Scientist: The target is DNA polymerase III subunit epsilon from Gammaproteobacteria: MRQVILDTETTGLDPSDGHRVIEIGCTEMVNRRLTDRTFHVYVNPEREVGSDAIKVHGITNEFLKDKANFAGIVDEFIEFISGAELIAHNASFDLNFLEAELQRIPGAPSIFKVIHGGVAIDTLAIAREKRPGRRNSLDALCRDYQIDASERTFHGALLDAELLTQVYLAMTREQSRMFAGTNNQQQGSRFEPVKKLPGLDRQPVHSEPSSSELRNHHEFLTKIREASDYLLWDKTEQ

The starting minibinder is: SLSELFKILYKFFKITFEDYPELKELYADEGEDVASFVYTMLKDGDDELFEFVKNNYEYFKSNNPKRYEKIFE

Colleague: All the structures and outcomes we discuss are computed predictions, with none measured experimentally.

Scientist: What does E48V, in the binder's fourth helix, do?

Colleague: It is predicted to boost binding greatly and becomes the reference, the design that mutations are made on and compared with. Glu48 lies against target Arg134 and Arg135 and hydrogen-bonds to the Arg135 backbone. Valine gives up that bond but keeps the packing, so a compact nonpolar group may suit the arginines' hydrocarbon stems better.

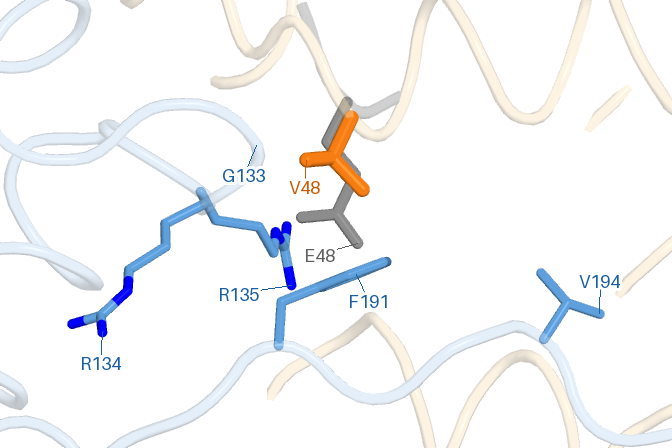
E48V, with the old side chain gray, the new one orange, and target residues including Arg134 and Arg135 blue. These views use one predicted model apiece and draw its polar contacts as dashes; only those that persist from model to model count as bonds in the text.

Scientist: How about I8Y in helix 1 with T40F in helix 3?

Colleague: That variant is far inferior by the score. Tyr8 meets target Phe220 and Lys223 as isoleucine does, while Phe40 adds target Val56 to threonine's contact with His155. The binder shifts, and its Tyr59 loses a hydrogen bond to the backbone of target Leu200. Added bulk may be responsible, though neither mutation is isolated.

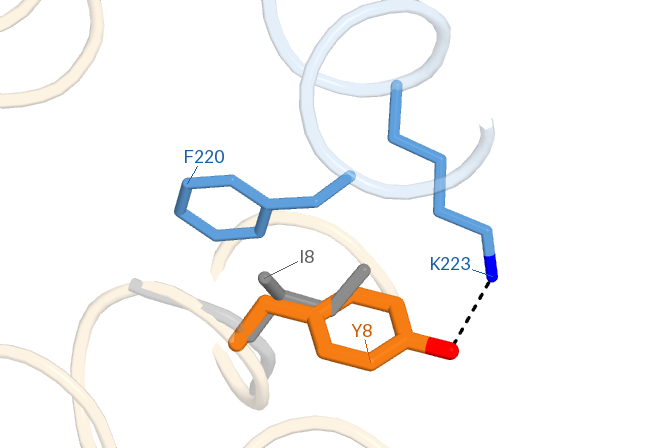
I8Y beside target Phe220 and Lys223.

Scientist: And E22R in helix 2 with S36N in helix 3?

Colleague: The pair is predicted to diminish binding sharply. In the reference, Glu22 has no lasting target contact and Ser36 only grazes target Val56. The variant cannot be placed reliably on the target, so its contacts offer no explanation.

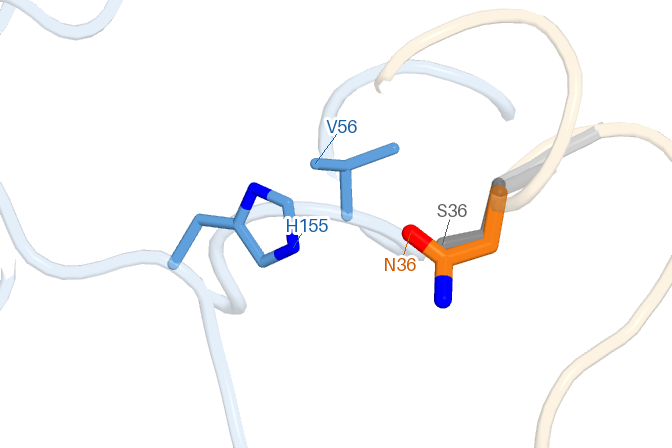
S36N near target Val56 and His155, with the variant overlaid on the reference pose.

Scientist: What happens with T40I alone?

Colleague: It is predicted to bind far more weakly. Like phenylalanine, isoleucine reaches target Val56 as well as His155, and again the binder moves and loses its Tyr59 hydrogen bond. With just one mutation involved, I infer that this spot prefers threonine's smaller, more polar side chain.

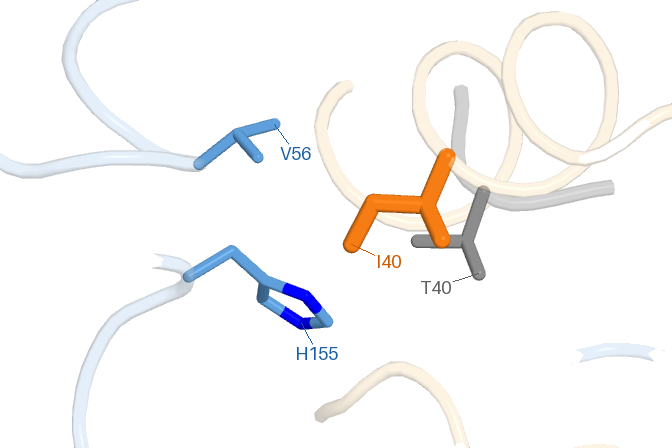
T40I with target Val56 and His155.

Scientist: Suppose T40F comes with S62L, in helix 4?

Colleague: By the score, that is far inferior. Ser62 only brushes target Pro204 and Val205, and the variant has no dependable binding position to inspect. Leucine's role is unknown, but the outcome matches the earlier replacements of Thr40.

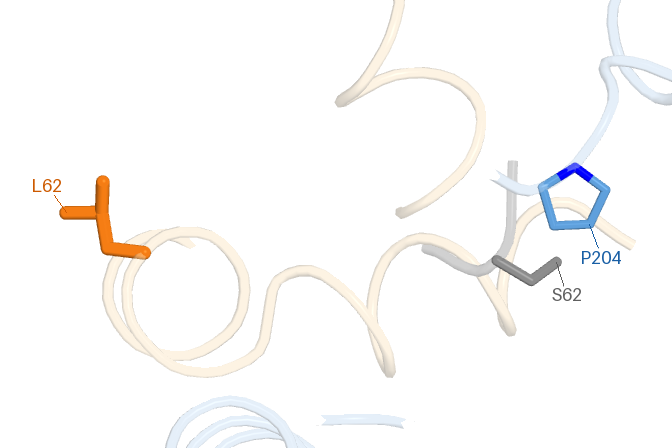
S62L near target Pro204, with the variant superimposed on the reference pose.

Scientist: What about V48S and E58P, both in helix 4?

Colleague: Together they are predicted to diminish binding. Serine scarcely reaches target Arg134 and Arg135, against which valine rests. Pro58 still touches target His217 but lacks glutamate's hydrogen bond to it, and proline can disturb a helix. Either change could contribute.

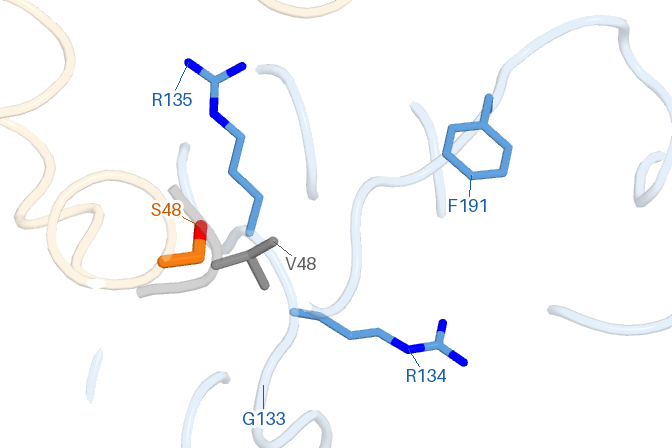
V48S beside target Gly133, Arg134, Arg135 and Phe191.

Scientist: How does S36N fare with D44E, also in helix 3?

Colleague: The variant is predicted to bind more weakly. Asn36 makes fuller contact with target Val56. Glu44 keeps aspartate's contacts with target His89, Ser137 and the Leu138 backbone, and gains a salt bridge to Arg152. However, the binder shifts and its Tyr59 hydrogen bond disappears, so local gains can mislead.

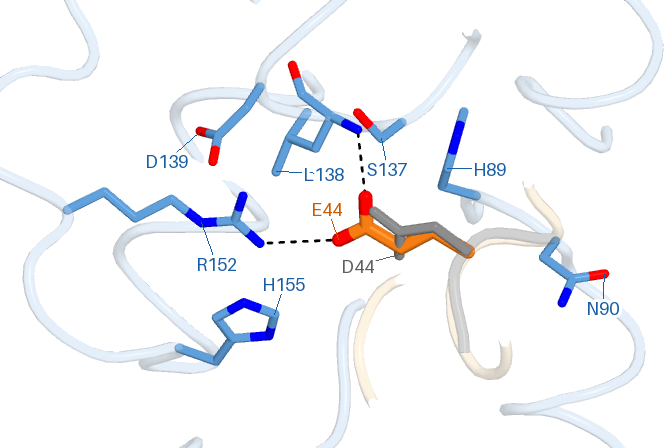
D44E among target residues including His89, Ser137, Leu138 and Arg152.

Scientist: And D46E, in the loop after helix 3?

Colleague: It is inferior by the score. The longer acid keeps the salt bridge to target Arg135 and adds a hydrogen bond to Ser137. Elsewhere, binder Glu4 loses its salt bridge to target Lys223, and binder Tyr59 and Phe60 lose contacts with target Leu200. Those losses may outweigh the gain.

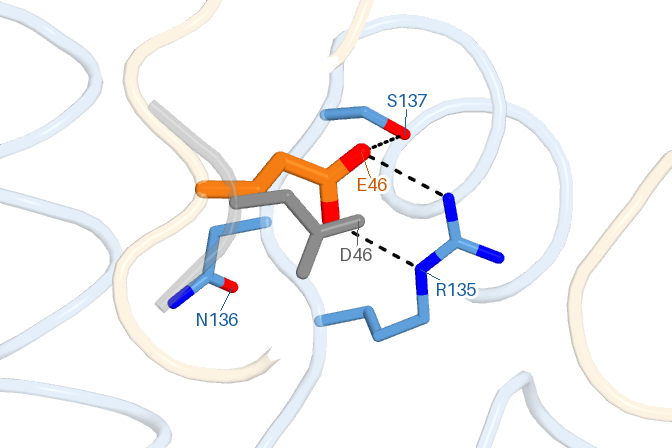
D46E with target Arg135, Asn136 and Ser137.

Scientist: What do L2N in helix 1 and Y39F in helix 3 do?

Colleague: They are predicted to boost binding, and both join E48V in the reference. Asn2 retains leucine's contact with target Leu13 and hydrogen-bonds to its backbone, while a backbone bond to target Asp14 goes. Phe39 gives up tyrosine's hydrogen bond to target Thr10 and, in a shifted pose, sits against Gly12, Leu13 and Val56. That nonpolar patch plausibly suits phenylalanine, but the credit cannot be divided.

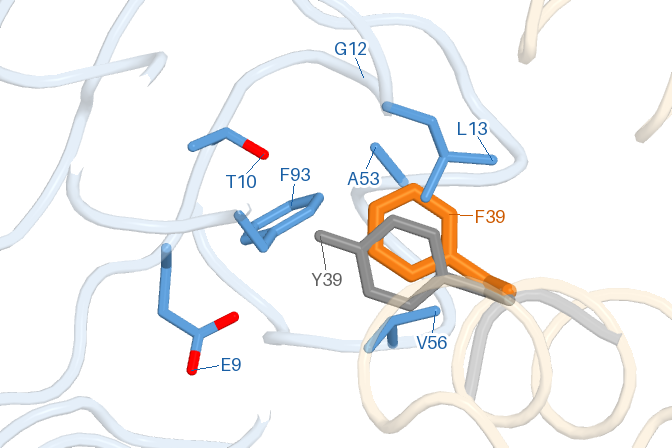
Y39F among target residues including Thr10, Gly12, Leu13 and Val56.

Scientist: What about L23V in helix 2 together with D44E?

Colleague: This variant is predicted to bind more tightly and becomes the reference. Leu23 has no steady partner, whereas Val23 meets target Phe191, as does binder Phe52 once the pose adjusts. Glu44 again bridges to target Arg152, presumably thanks to its extra length. Both its companion mutation and its background differ from before, so its own effect remains uncertain.

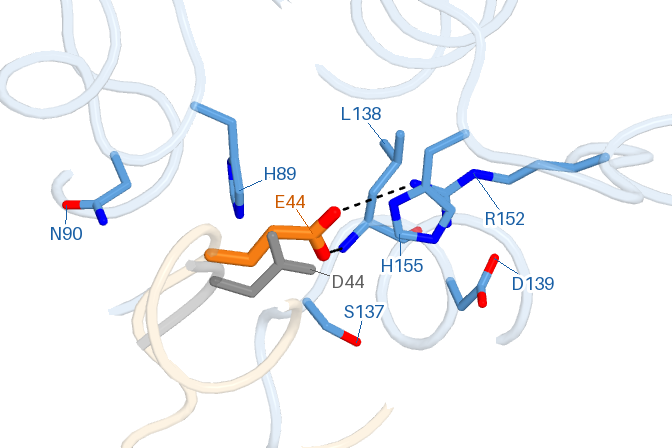
D44E with target neighbors including His89, Ser137, Leu138 and Arg152.

Scientist: And F6R in helix 1, with the reversal F39Y?

Colleague: That pair is inferior by the score. Phe6 rests on target Leu13 and Asp52; arginine keeps the first contact and forms a salt bridge with the second. Tyr39 regains its bond to target Thr10, while binder Glu58 loses its bond to target His217. Perhaps the new polar interactions fail to repay the cost of shedding water.

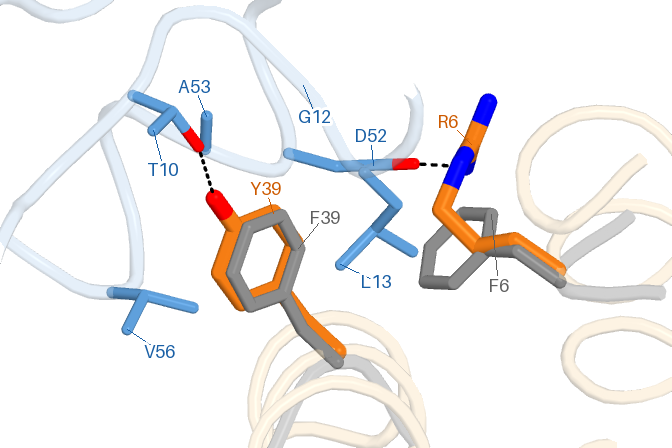
F39Y and F6R near target residues including Thr10, Leu13, Asp52 and Val56.

Scientist: What does D47S do at the start of helix 4?

Colleague: It is predicted to diminish binding. Aspartate's salt bridge to target Arg128 becomes a hydrogen bond from neutral serine, which also touches target Leu232. The charge pairing probably matters, although binder Phe52 also parts from target Phe191.

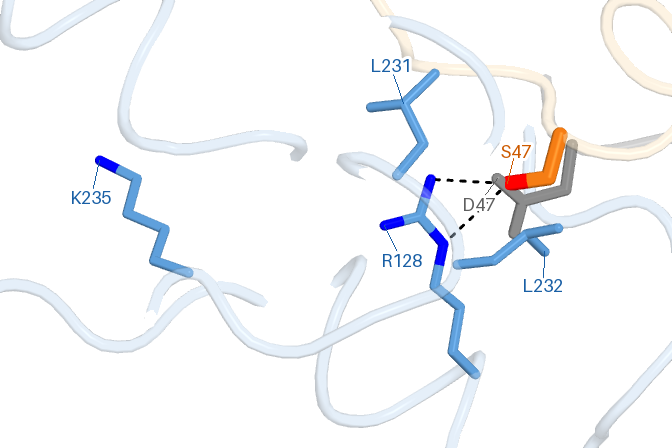
D47S with target Arg128, Leu231, Leu232 and Lys235.

Scientist: How about E22N with K61R, in helices 2 and 4?

Colleague: Predicted binding is essentially unchanged, so the reference stays. Neither side chain at 22 engages the target steadily, and Arg61 leans on target His217 just as lysine does, consistent with exchanging one long, positive side chain for another.

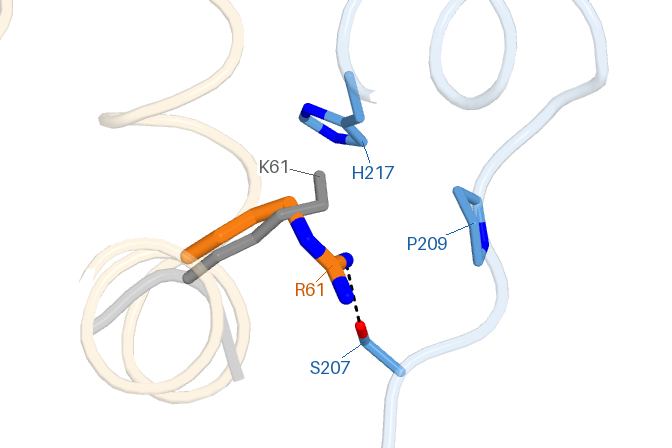
K61R near target Ser207, Pro209 and His217.

Scientist: What if I8Y is paired with K43I, in helix 3?

Colleague: The variant is predicted to bind more weakly. Tyr8 keeps the contact with target Phe220. Lys43 forms salt bridges with target Asp7 and Glu9 and a hydrogen bond to the Thr8 backbone. Isoleucine forfeits these, though it retains contacts with target Asn90 and Phe93 and adds Leu13. Removing the charge beside two acids is a likely cost, but I8Y may contribute too.

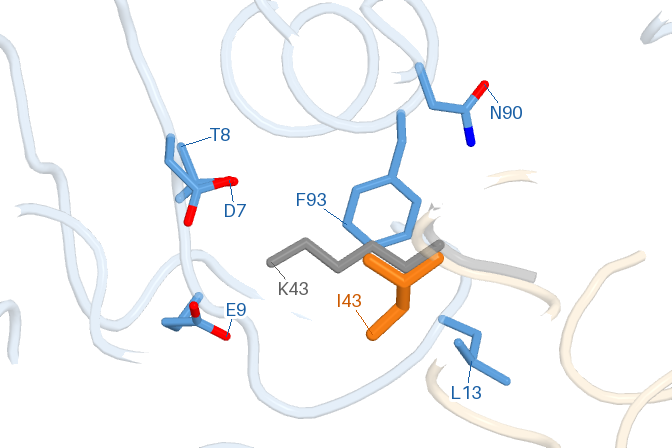
K43I among target Asp7, Thr8, Glu9, Leu13, Asn90 and Phe93.

Scientist: And E51D, in helix 4?

Colleague: It is about level by the score and is not kept. Glu51 only skims target Ser228 and Leu232, and the shorter aspartate has no consistent contact, so there seems little to lose.

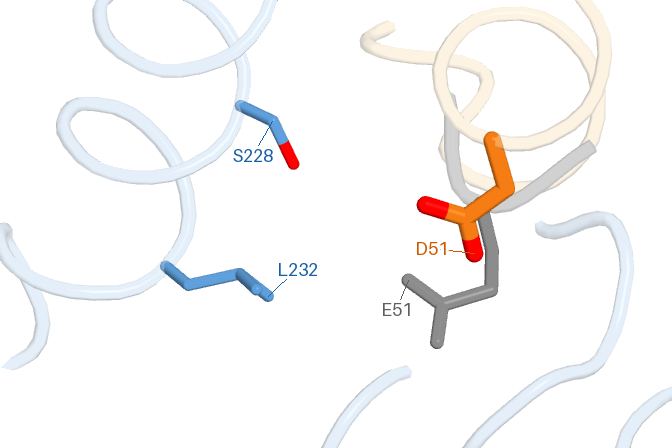
E51D near target Ser228 and Leu232.

Scientist: What comes of F6L in helix 1 with F52M in helix 4?

Colleague: They are predicted to diminish binding. Leu6 still touches target Leu13 but no longer Asp52, Met52 loses phenylalanine's contact with target Phe191, and the binder shifts. Broad aromatic rings may fill these sites better, though I cannot say which matters more.

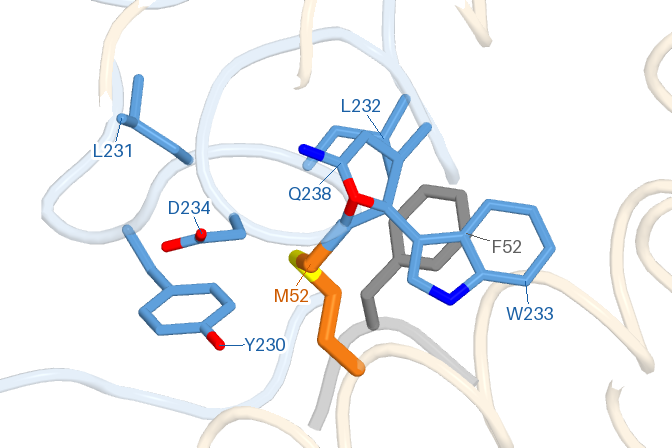
F52M near target residues including Tyr230, Leu231 and Trp233, with the reference binder overlaid on the variant's pose.

Scientist: How about D29E, in the loop after helix 2, with V48E?

Colleague: By the score, it is inferior. Glu29 gains a salt bridge to target Arg143 but, like aspartate, sits near the negative Asp139. Glu48 recovers its bond to the backbone of target Arg135 and loses valine's packing against Arg134. That fits the earlier preference for valine, although D29E is not separated from it.

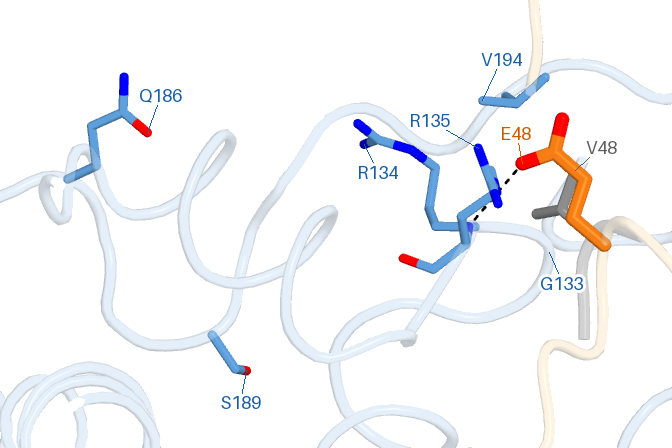
V48E beside target residues including Gly133, Arg134 and Arg135.

Scientist: Which design is best overall?

Colleague: The one carrying L2N, L23V, Y39F, D44E and E48V. It is far superior to the start by the score, and its interface is predicted with confidence. Its sequence is: SNSELFKILYKFFKITFEDYPEVKELYADEGEDVASFVFTMLKEGDDVLFEFVKNNYEYFKSNNPKRYEKIFE

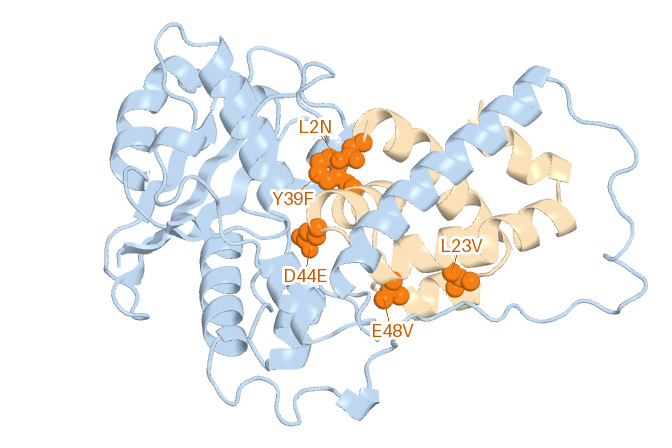
The final complex, with the target pale blue, the binder pale orange, and side chains that differ from the start as orange spheres.

Scientist: So what does this target want from a binder?

Colleague: The predictions favor a compact nonpolar residue at binder position 48, against target Arg134 and Arg135; valine there is the clearest single gain. Nearby, they favor matched charges: binder Lys43 facing target Asp7 and Glu9, Asp46 facing target Arg135, and Asp47 facing target Arg128. Glu44 reaching target Arg152 fits that pattern, though it is never tried alone.

Paired mutations also suggest keeping phenylalanine at 6 and 39 and asparagine at 2 around target Leu13, with Val23 and Phe52 against target Phe191. Binder Ile8, Leu9, Val53, Tyr57, Ile71 and Phe72 supply a largely hydrophobic surface around target Phe220, mostly unexplored by mutation. Positions 51 and 61 tolerate conservative changes.

The predictions disfavor larger hydrophobic residues in place of Thr40, a longer acid at 46, and neutral serine at 47. I8Y and S36N also merit caution, since each appears only in inferior pairs. An extra hydrogen bond or salt bridge is not enough to justify a mutation, especially when contacts elsewhere are lost.